Editing a minibinder against a DUF4303 domain-containing protein

A tyrosine on one of the target's helices is the landmark of this site, with a leucine about a turn away and charged side chains around it. The site continues over short strands and onto further helices. The target is a DUF4303 domain-containing protein from the FCB group, possibly just one domain of it.

Target sequence: MKYTEEIYSTLSHGGFISSNSLSPAVRRYYDAIEEELTDYYEYYKGIGFYLESGNGYYFFARKESKADIDRKLEAAARWIDYLCFLKTYNSAFGPGFVFSKSDIVTQIRTEIELKEQAKELFSDKKGFEEIVDKLINELKTMGFIEYEDEDEGTWKVLTAFHYIEELVDCINITEEGQYEIPE

The starting binder, a 69-residue helical miniprotein: RKKERKEALEYLYDLIEEKEDVTAELEEEIEEADEDNKDDKIRELFEVKKEYRKMIAAALKTYIKLAKQ

The two are predicted to dock like this:
Amino acid sequence: MKYTEEIYSTLSHGGFISSNSLSPAVRRYYDAIEEELTDYYEYYKGIGFYLESGNGYYFFARKESKADIDRKLEAAARWIDYLCFLKTYNSAFGPGFVFSKSDIVTQIRTEIELKEQAKELFSDKKGFEEIVDKLINELKTMGFIEYEDEDEGTWKVLTAFHYIEELVDCINITEEGQYEIPE
Amino acid sequence: RKKERKEALEYLYDLIEEKEDVTAELEEEIEEADEDNKDDKIRELFEVKKEYRKMIAAALKTYIKLAKQ
Repeated sequence: MKYTEEIYSTLSHGGFISSNSLSPAVRRYYDAIEEELTDYYEYYKGIGFYLESGNGYYFFARKESKADIDRKLEAAARWIDYLCFLKTYNSAFGPGFVFSKSDIVTQIRTEIELKEQAKELFSDKKGFEEIVDKLINELKTMGFIEYEDEDEGTWKVLTAFHYIEELVDCINITEEGQYEIPE
Repeated sequence: RKKERKEALEYLYDLIEEKEDVTAELEEEIEEADEDNKDDKIRELFEVKKEYRKMIAAALKTYIKLAKQ
């Protein structure tokens, strides 16, 4: 097994290994796990880390606990709002999509619905550039985007974005198409 | 409304417990599987966990909606 320490360092603090990363090292980590999945799964399980995958990405799952529900509620509410904003900005926002801060800010200034959503993303009163900076930082911190070209200020959406996109799509489908909630 | 919030929270907890039970059974199957079959079993576990993440997210949203009323 190669890269066990590097993979651990990437995943142990809530990160992802995305197959479409521009980092050659990250792509090698992804390929190594794909090629020897059983070995990596059993190794990390042996030290208390539960490797999971989604469509084109790997991560360490956290154990679900009742004690964490309030923190999970706050996080879920934020990401629903973030993804709603991003999909309003561009319905194609998803893995492989390339975008820039300046384009988002320009559309905020010209599109009324997007502008109103932007004002509600964060509790403190910020200008639109600061709002977009904070949103980009949230996406980057979670491992959902990386620089495509730092000098041009362009970002690339990583396959790990499927993780939160699928959850939000499920939530939206349930709310829009559901007529009965279990008692 | 307080009753509905409690029921939604209990459903969320039940779903988490169900996930733990189902995935524990799959993990036993992985330990008992032939080496040639472990990879496929682990991928099956990942698909089951993915479906539970989606169901838990939906249940969480229902609880959040009721908690804000």

All structures and effects described here came from computation, and none from experiment. Each round edited the current lead and was compared with it.

Round 1 combined E to D at position 20 with R to A at position 53, and predicted binding was greatly reduced. The binder's R53 had formed a salt bridge with target E52 and rested against target F59, whereas alanine only grazed target L167. Position 20 had little contact to lose, making the arginine the likelier cause.

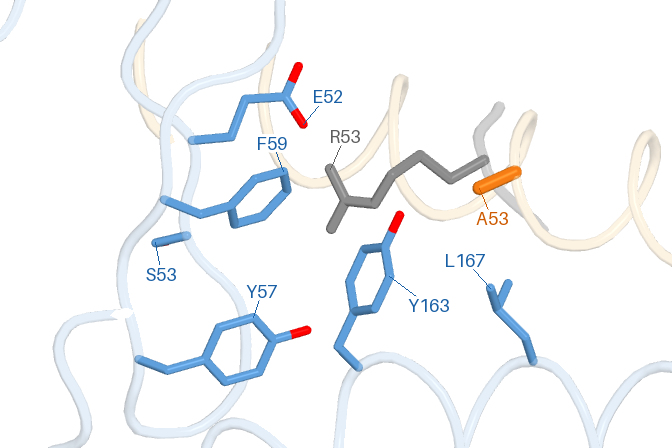
R to A at position 53 near target E52, F59 and L167, with the old side chain gray, the new one orange and target residues blue. Each close-up shows one of several predicted models, with close polar atoms joined by dashes; the text counts only contacts that most of the models share.

Round 2 made four edits: L to F at position 45, F to T at 46, K to H at 50 and R to N at 53. The variant ranked far lower, and the model could not place it reliably. The original residues had reached target L37, Y41, E52 and E166, among others, but the blame cannot be divided.

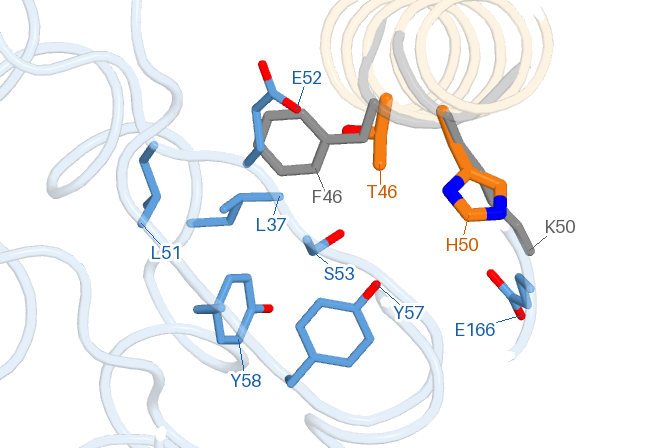
F to T at position 46 and K to H at 50, laid onto the earlier pose near target L37, E52 and E166.

With F to Q at position 46 and A to P at 57, round 3 sent computed binding sharply down. Glutamine hydrogen-bonded to target L51 and S53 but gave up phenylalanine's contact with target L37 and Y41. Proline still touched target L167, though it tends to distort helices. Either edit could have been responsible.

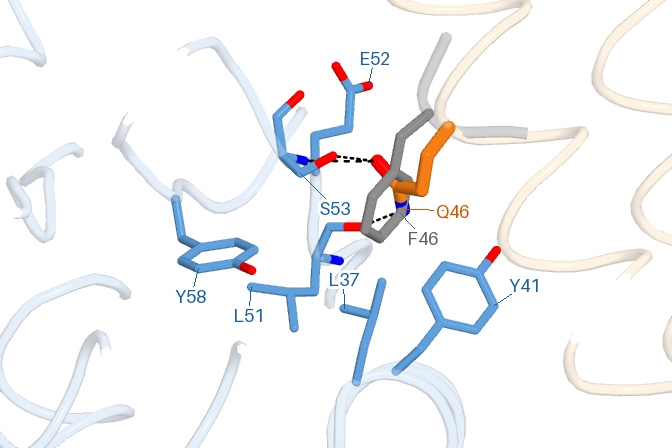
F to Q at position 46 beside target L37, Y41, L51 and S53.

Round 4 changed only I to L at position 42, and the design was much less likely to bind, by the model. Both side chains met target L37, T38 and Y41, although the binder's D39 lost a backbone hydrogen bond with target T38. The contacts hardly explain so large a drop; isoleucine's branching near the backbone may matter.

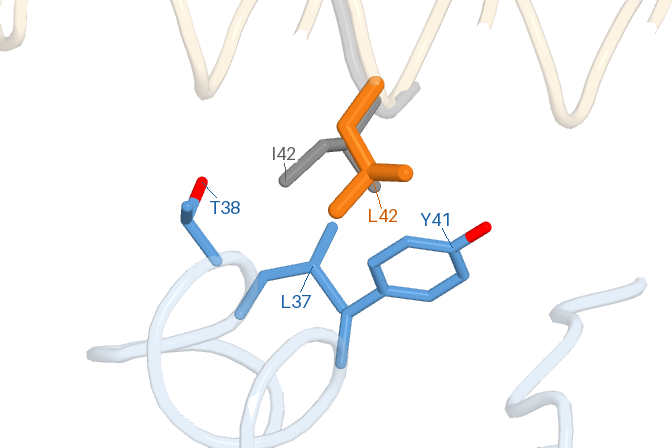
I to L at position 42 against target L37, T38 and Y41.

In round 5, I to N at position 42 also ranked far lower. No trustworthy complex emerged. Asparagine is polar and presumably suited target L37 and Y41 poorly, but alongside the leucine result this suggested a need for the right shape as well as hydrophobicity.

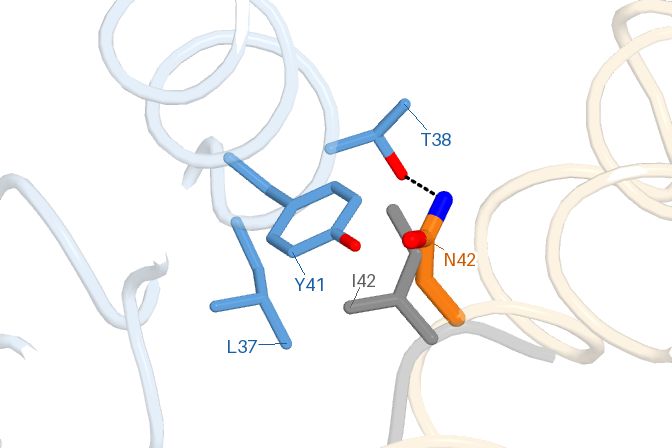
I to N at position 42 with target L37, T38 and Y41.

Round 6 tested E to D at position 20 alone, leaving predicted binding essentially unchanged. A faint contact with target K63 and E64 disappeared, as did the salt bridge from binder K19 to target E64. The edit was not kept, but it pointed to the loss of binder R53 as the problem in round 1.

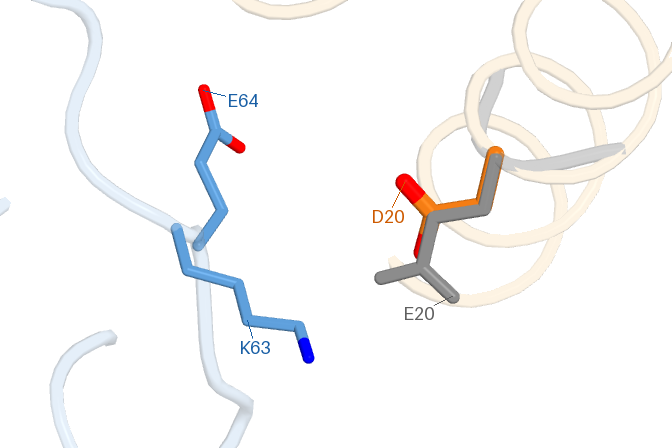
E to D at position 20 near target K63 and E64.

Round 7 tried F to L at position 46, and computed binding went up, making this the current lead. Leucine kept target L37 and Y41 while releasing the strand from L51 to S53. Binder R53 gained a hydrogen bond to the backbone of target S53, and binder E27 one to target Y41. The smaller hydrophobic side chain may have let its neighbours settle better.

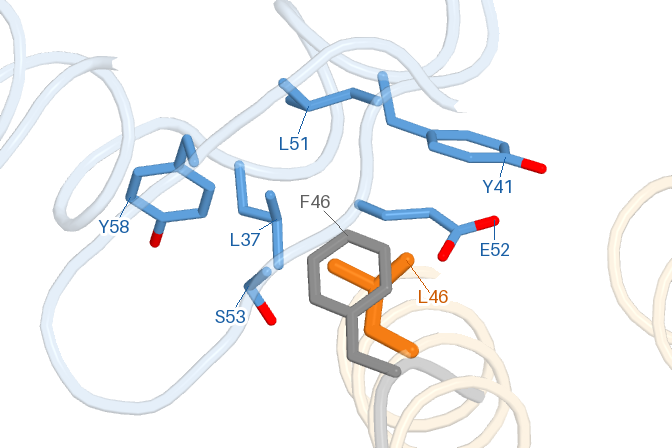
F to L at position 46 beside target L37, Y41 and L51 to S53.

Round 8 paired L to M at position 60 with K to L at 65. Predicted binding improved, and both edits were carried forward. Methionine reached target A76 as well as L73, and leucine met target I173 where lysine had had no stable partner. Both added nonpolar contact, so neither could be credited alone.

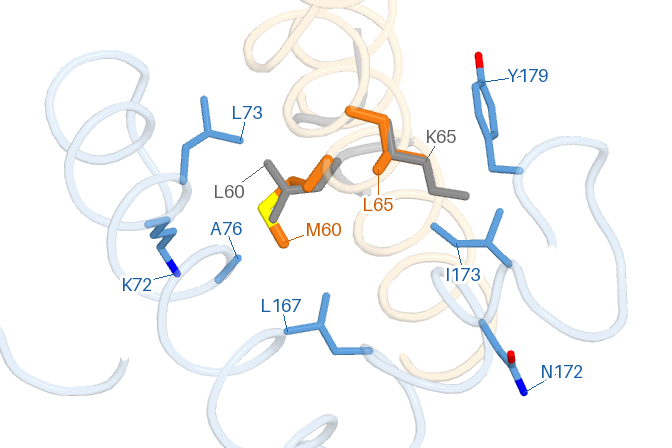
L to M at position 60 and K to L at 65 near target L73, A76 and I173.

For round 9, E to Q at position 31 left the ranking about level, and the current lead stayed. Removing the charge broke a salt bridge with target K45, which apparently contributed little, perhaps because binder E27 paired with the same lysine.

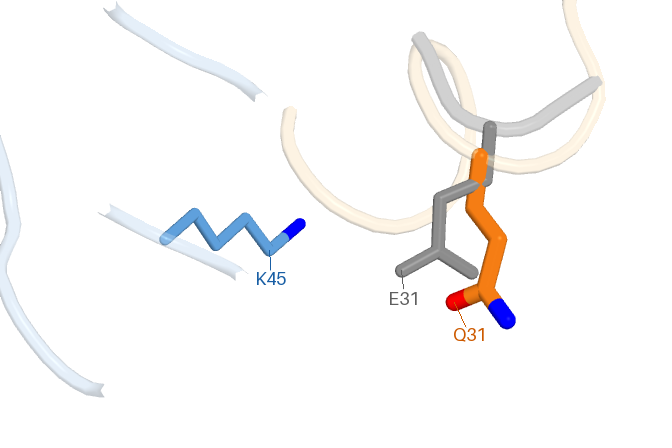
E to Q at position 31 near target K45.

Round 10 introduced A to I at position 58, with no real change in computed binding. Both residues touched only target C170, so the extra bulk found no new partner. Alanine was retained.

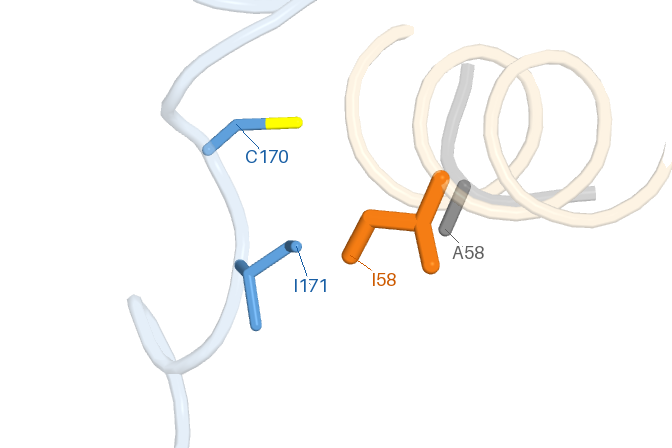
A to I at position 58 beside target C170 and I171.

Round 11 brought L to V at position 15, K to E at 50, K to V at 61 and T to H at 62. The design ranked higher and became the current lead. Where lysine had touched target C170 and I171, binder V61 sat among target I80, L167 and I171, a hydrophobic cluster suited to valine. Binder H62 and L65 both gained target I181. Position 15 stayed off the interface, and binder E50 lay near the like-charged target E166. The new nonpolar contacts plausibly drove the gain, though no edit was isolated.

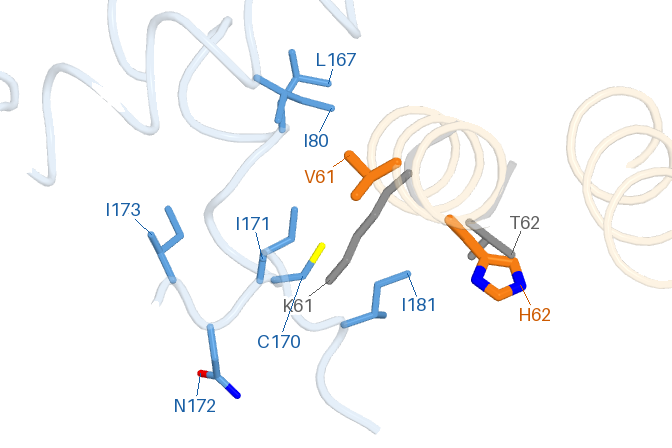
K to V at position 61 and T to H at 62 among target I80, L167, I171 and I181.

After E to K at position 27 and K to Q at 49 in round 12, predicted binding was much as before, and neither was adopted. Lysine traded polar bonds with target Y41 and K45 for contact with target Y50. Glutamine still lay against target E52, without the salt bridge. These charge pairs seemed dispensable, or were offset by new contacts.

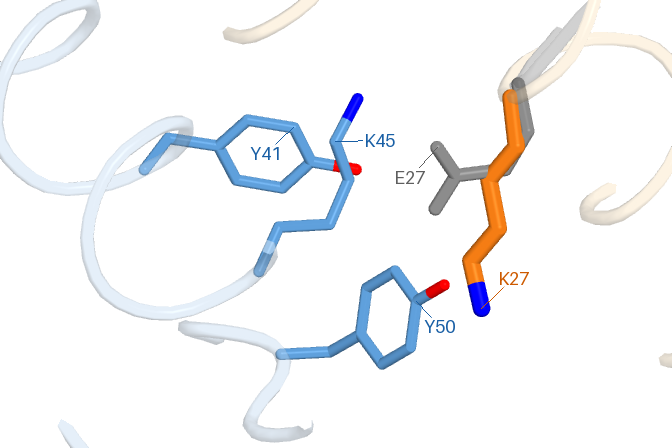
E to K at position 27 near target Y41, K45 and Y50.

Round 13 substituted L to W at position 12 and M to Y at 60, and the design was far less likely to bind, by the model. Both rings touched target L73, but position 60 lost target A76 and the binder shifted, pulling its Y13 off target I69. Crowding around target L73, by either ring or both, was a plausible explanation.

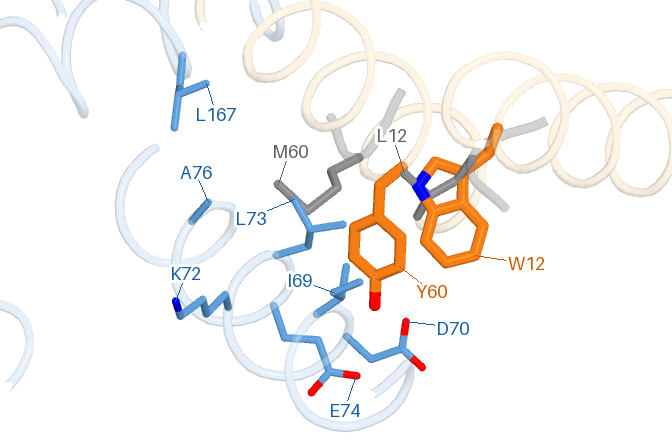
L to W at position 12 and M to Y at 60 around target I69, L73 and A76.

In round 14, E to Q at position 50 made no appreciable difference to the ranking. Glutamine removed the like-charge pairing with target E166 and just brushed target S53 to N55. The repulsion apparently cost little, and glutamate stayed.

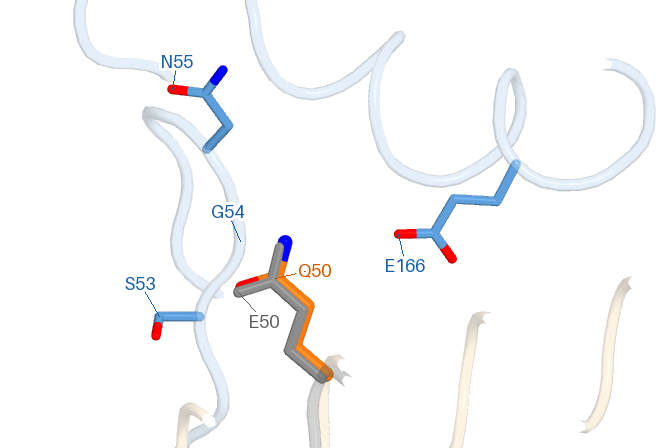
E to Q at position 50 near target S53, G54, N55 and E166.

Round 15 combined E to F at position 31, L to A at 46, A to L at 57 and I to V at 64. Computed binding fell steeply. Phenylalanine lost the bridge to target K45, alanine no longer reached target L37 or Y41, and valine lost target L73 and A76, while leucine added target L167. Thinner packing at both hydrophobic patches was a likely cause, though the edits could not be separated.

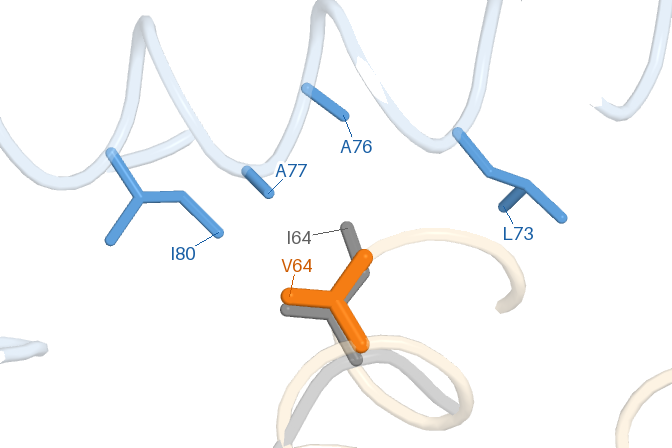
I to V at position 64 against target L73, A76, A77 and I80.

Round 16 tried I to L at position 64, and predicted binding held steady, so the current lead stood. Leucine kept target L73, A76 and A77 but lost I80, and binder K68 lost its salt bridge with target D81. Unlike position 42, this spot accepted either isomer.

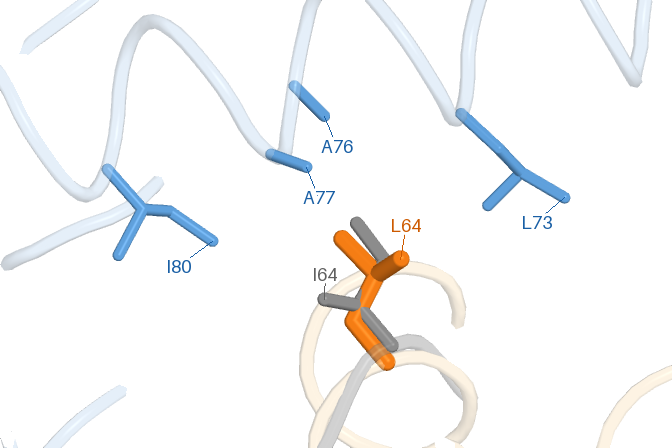
I to L at position 64 against target L73, A76, A77 and I80.

With K to R at position 19 and E to Q at 27, round 17 ranked about even and was not taken forward. Arginine left target E64 and sat near the like-charged target K72. Glutamine kept the hydrogen bond to target Y41 and touched target K45 without a salt bridge. Again, peripheral charge pairs seemed to matter little.

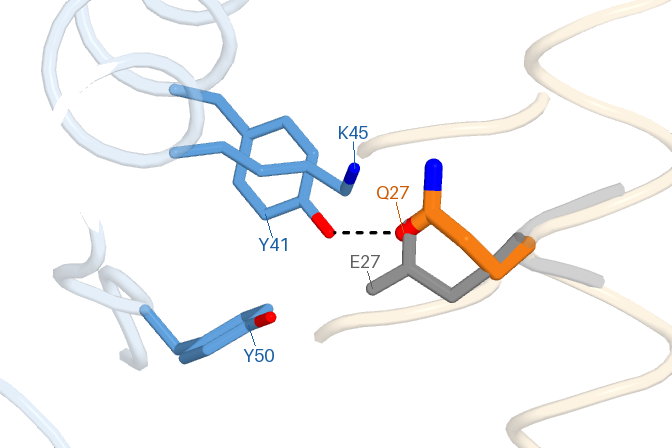
E to Q at position 27 near target Y41, K45 and Y50.

The best design was the one from round 11, which also carried the edits of rounds 7 and 8. It ranked far higher than the start, with a confidently predicted interface.

Its sequence: RKKERKEALEYLYDVIEEKEDVTAELEEEIEEADEDNKDDKIRELLEVKEEYRKMIAAAMVHYILLAKQ

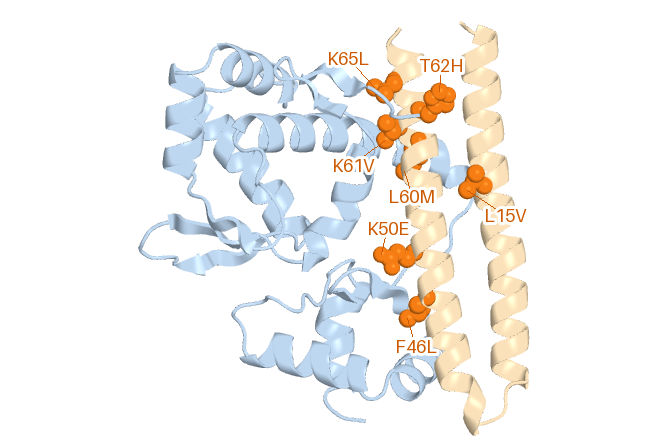
The whole final complex, with the target pale blue, the binder pale orange and side chains that differ from the start as orange spheres.

The predictions favor a binder whose second helix covers two hydrophobic patches. At target L37, T38 and Y41, they favor isoleucine specifically at binder position 42 and leucine over phenylalanine at 46. Between the patches, they favor arginine at binder position 53, paired with target E52 and resting on target F59. At the patch formed by target L73, A76, I80, L167 and I171, they favor moderate nonpolar side chains: methionine at binder position 60, valine at 61 and isoleucine or leucine at 64. Binder H62 and L65 extended this surface to target I181, although the edits from 60 to 62 and at 65 were tested only in groups.

The charges at binder positions 19, 27, 31, 49 and 50 appeared negotiable. The clearest thing to avoid is replacing binder I42. Judging from combined edits, the predictions also disfavor losing binder R53, small or polar residues at 46, proline at 57, and paired large aromatics at 12 and 60.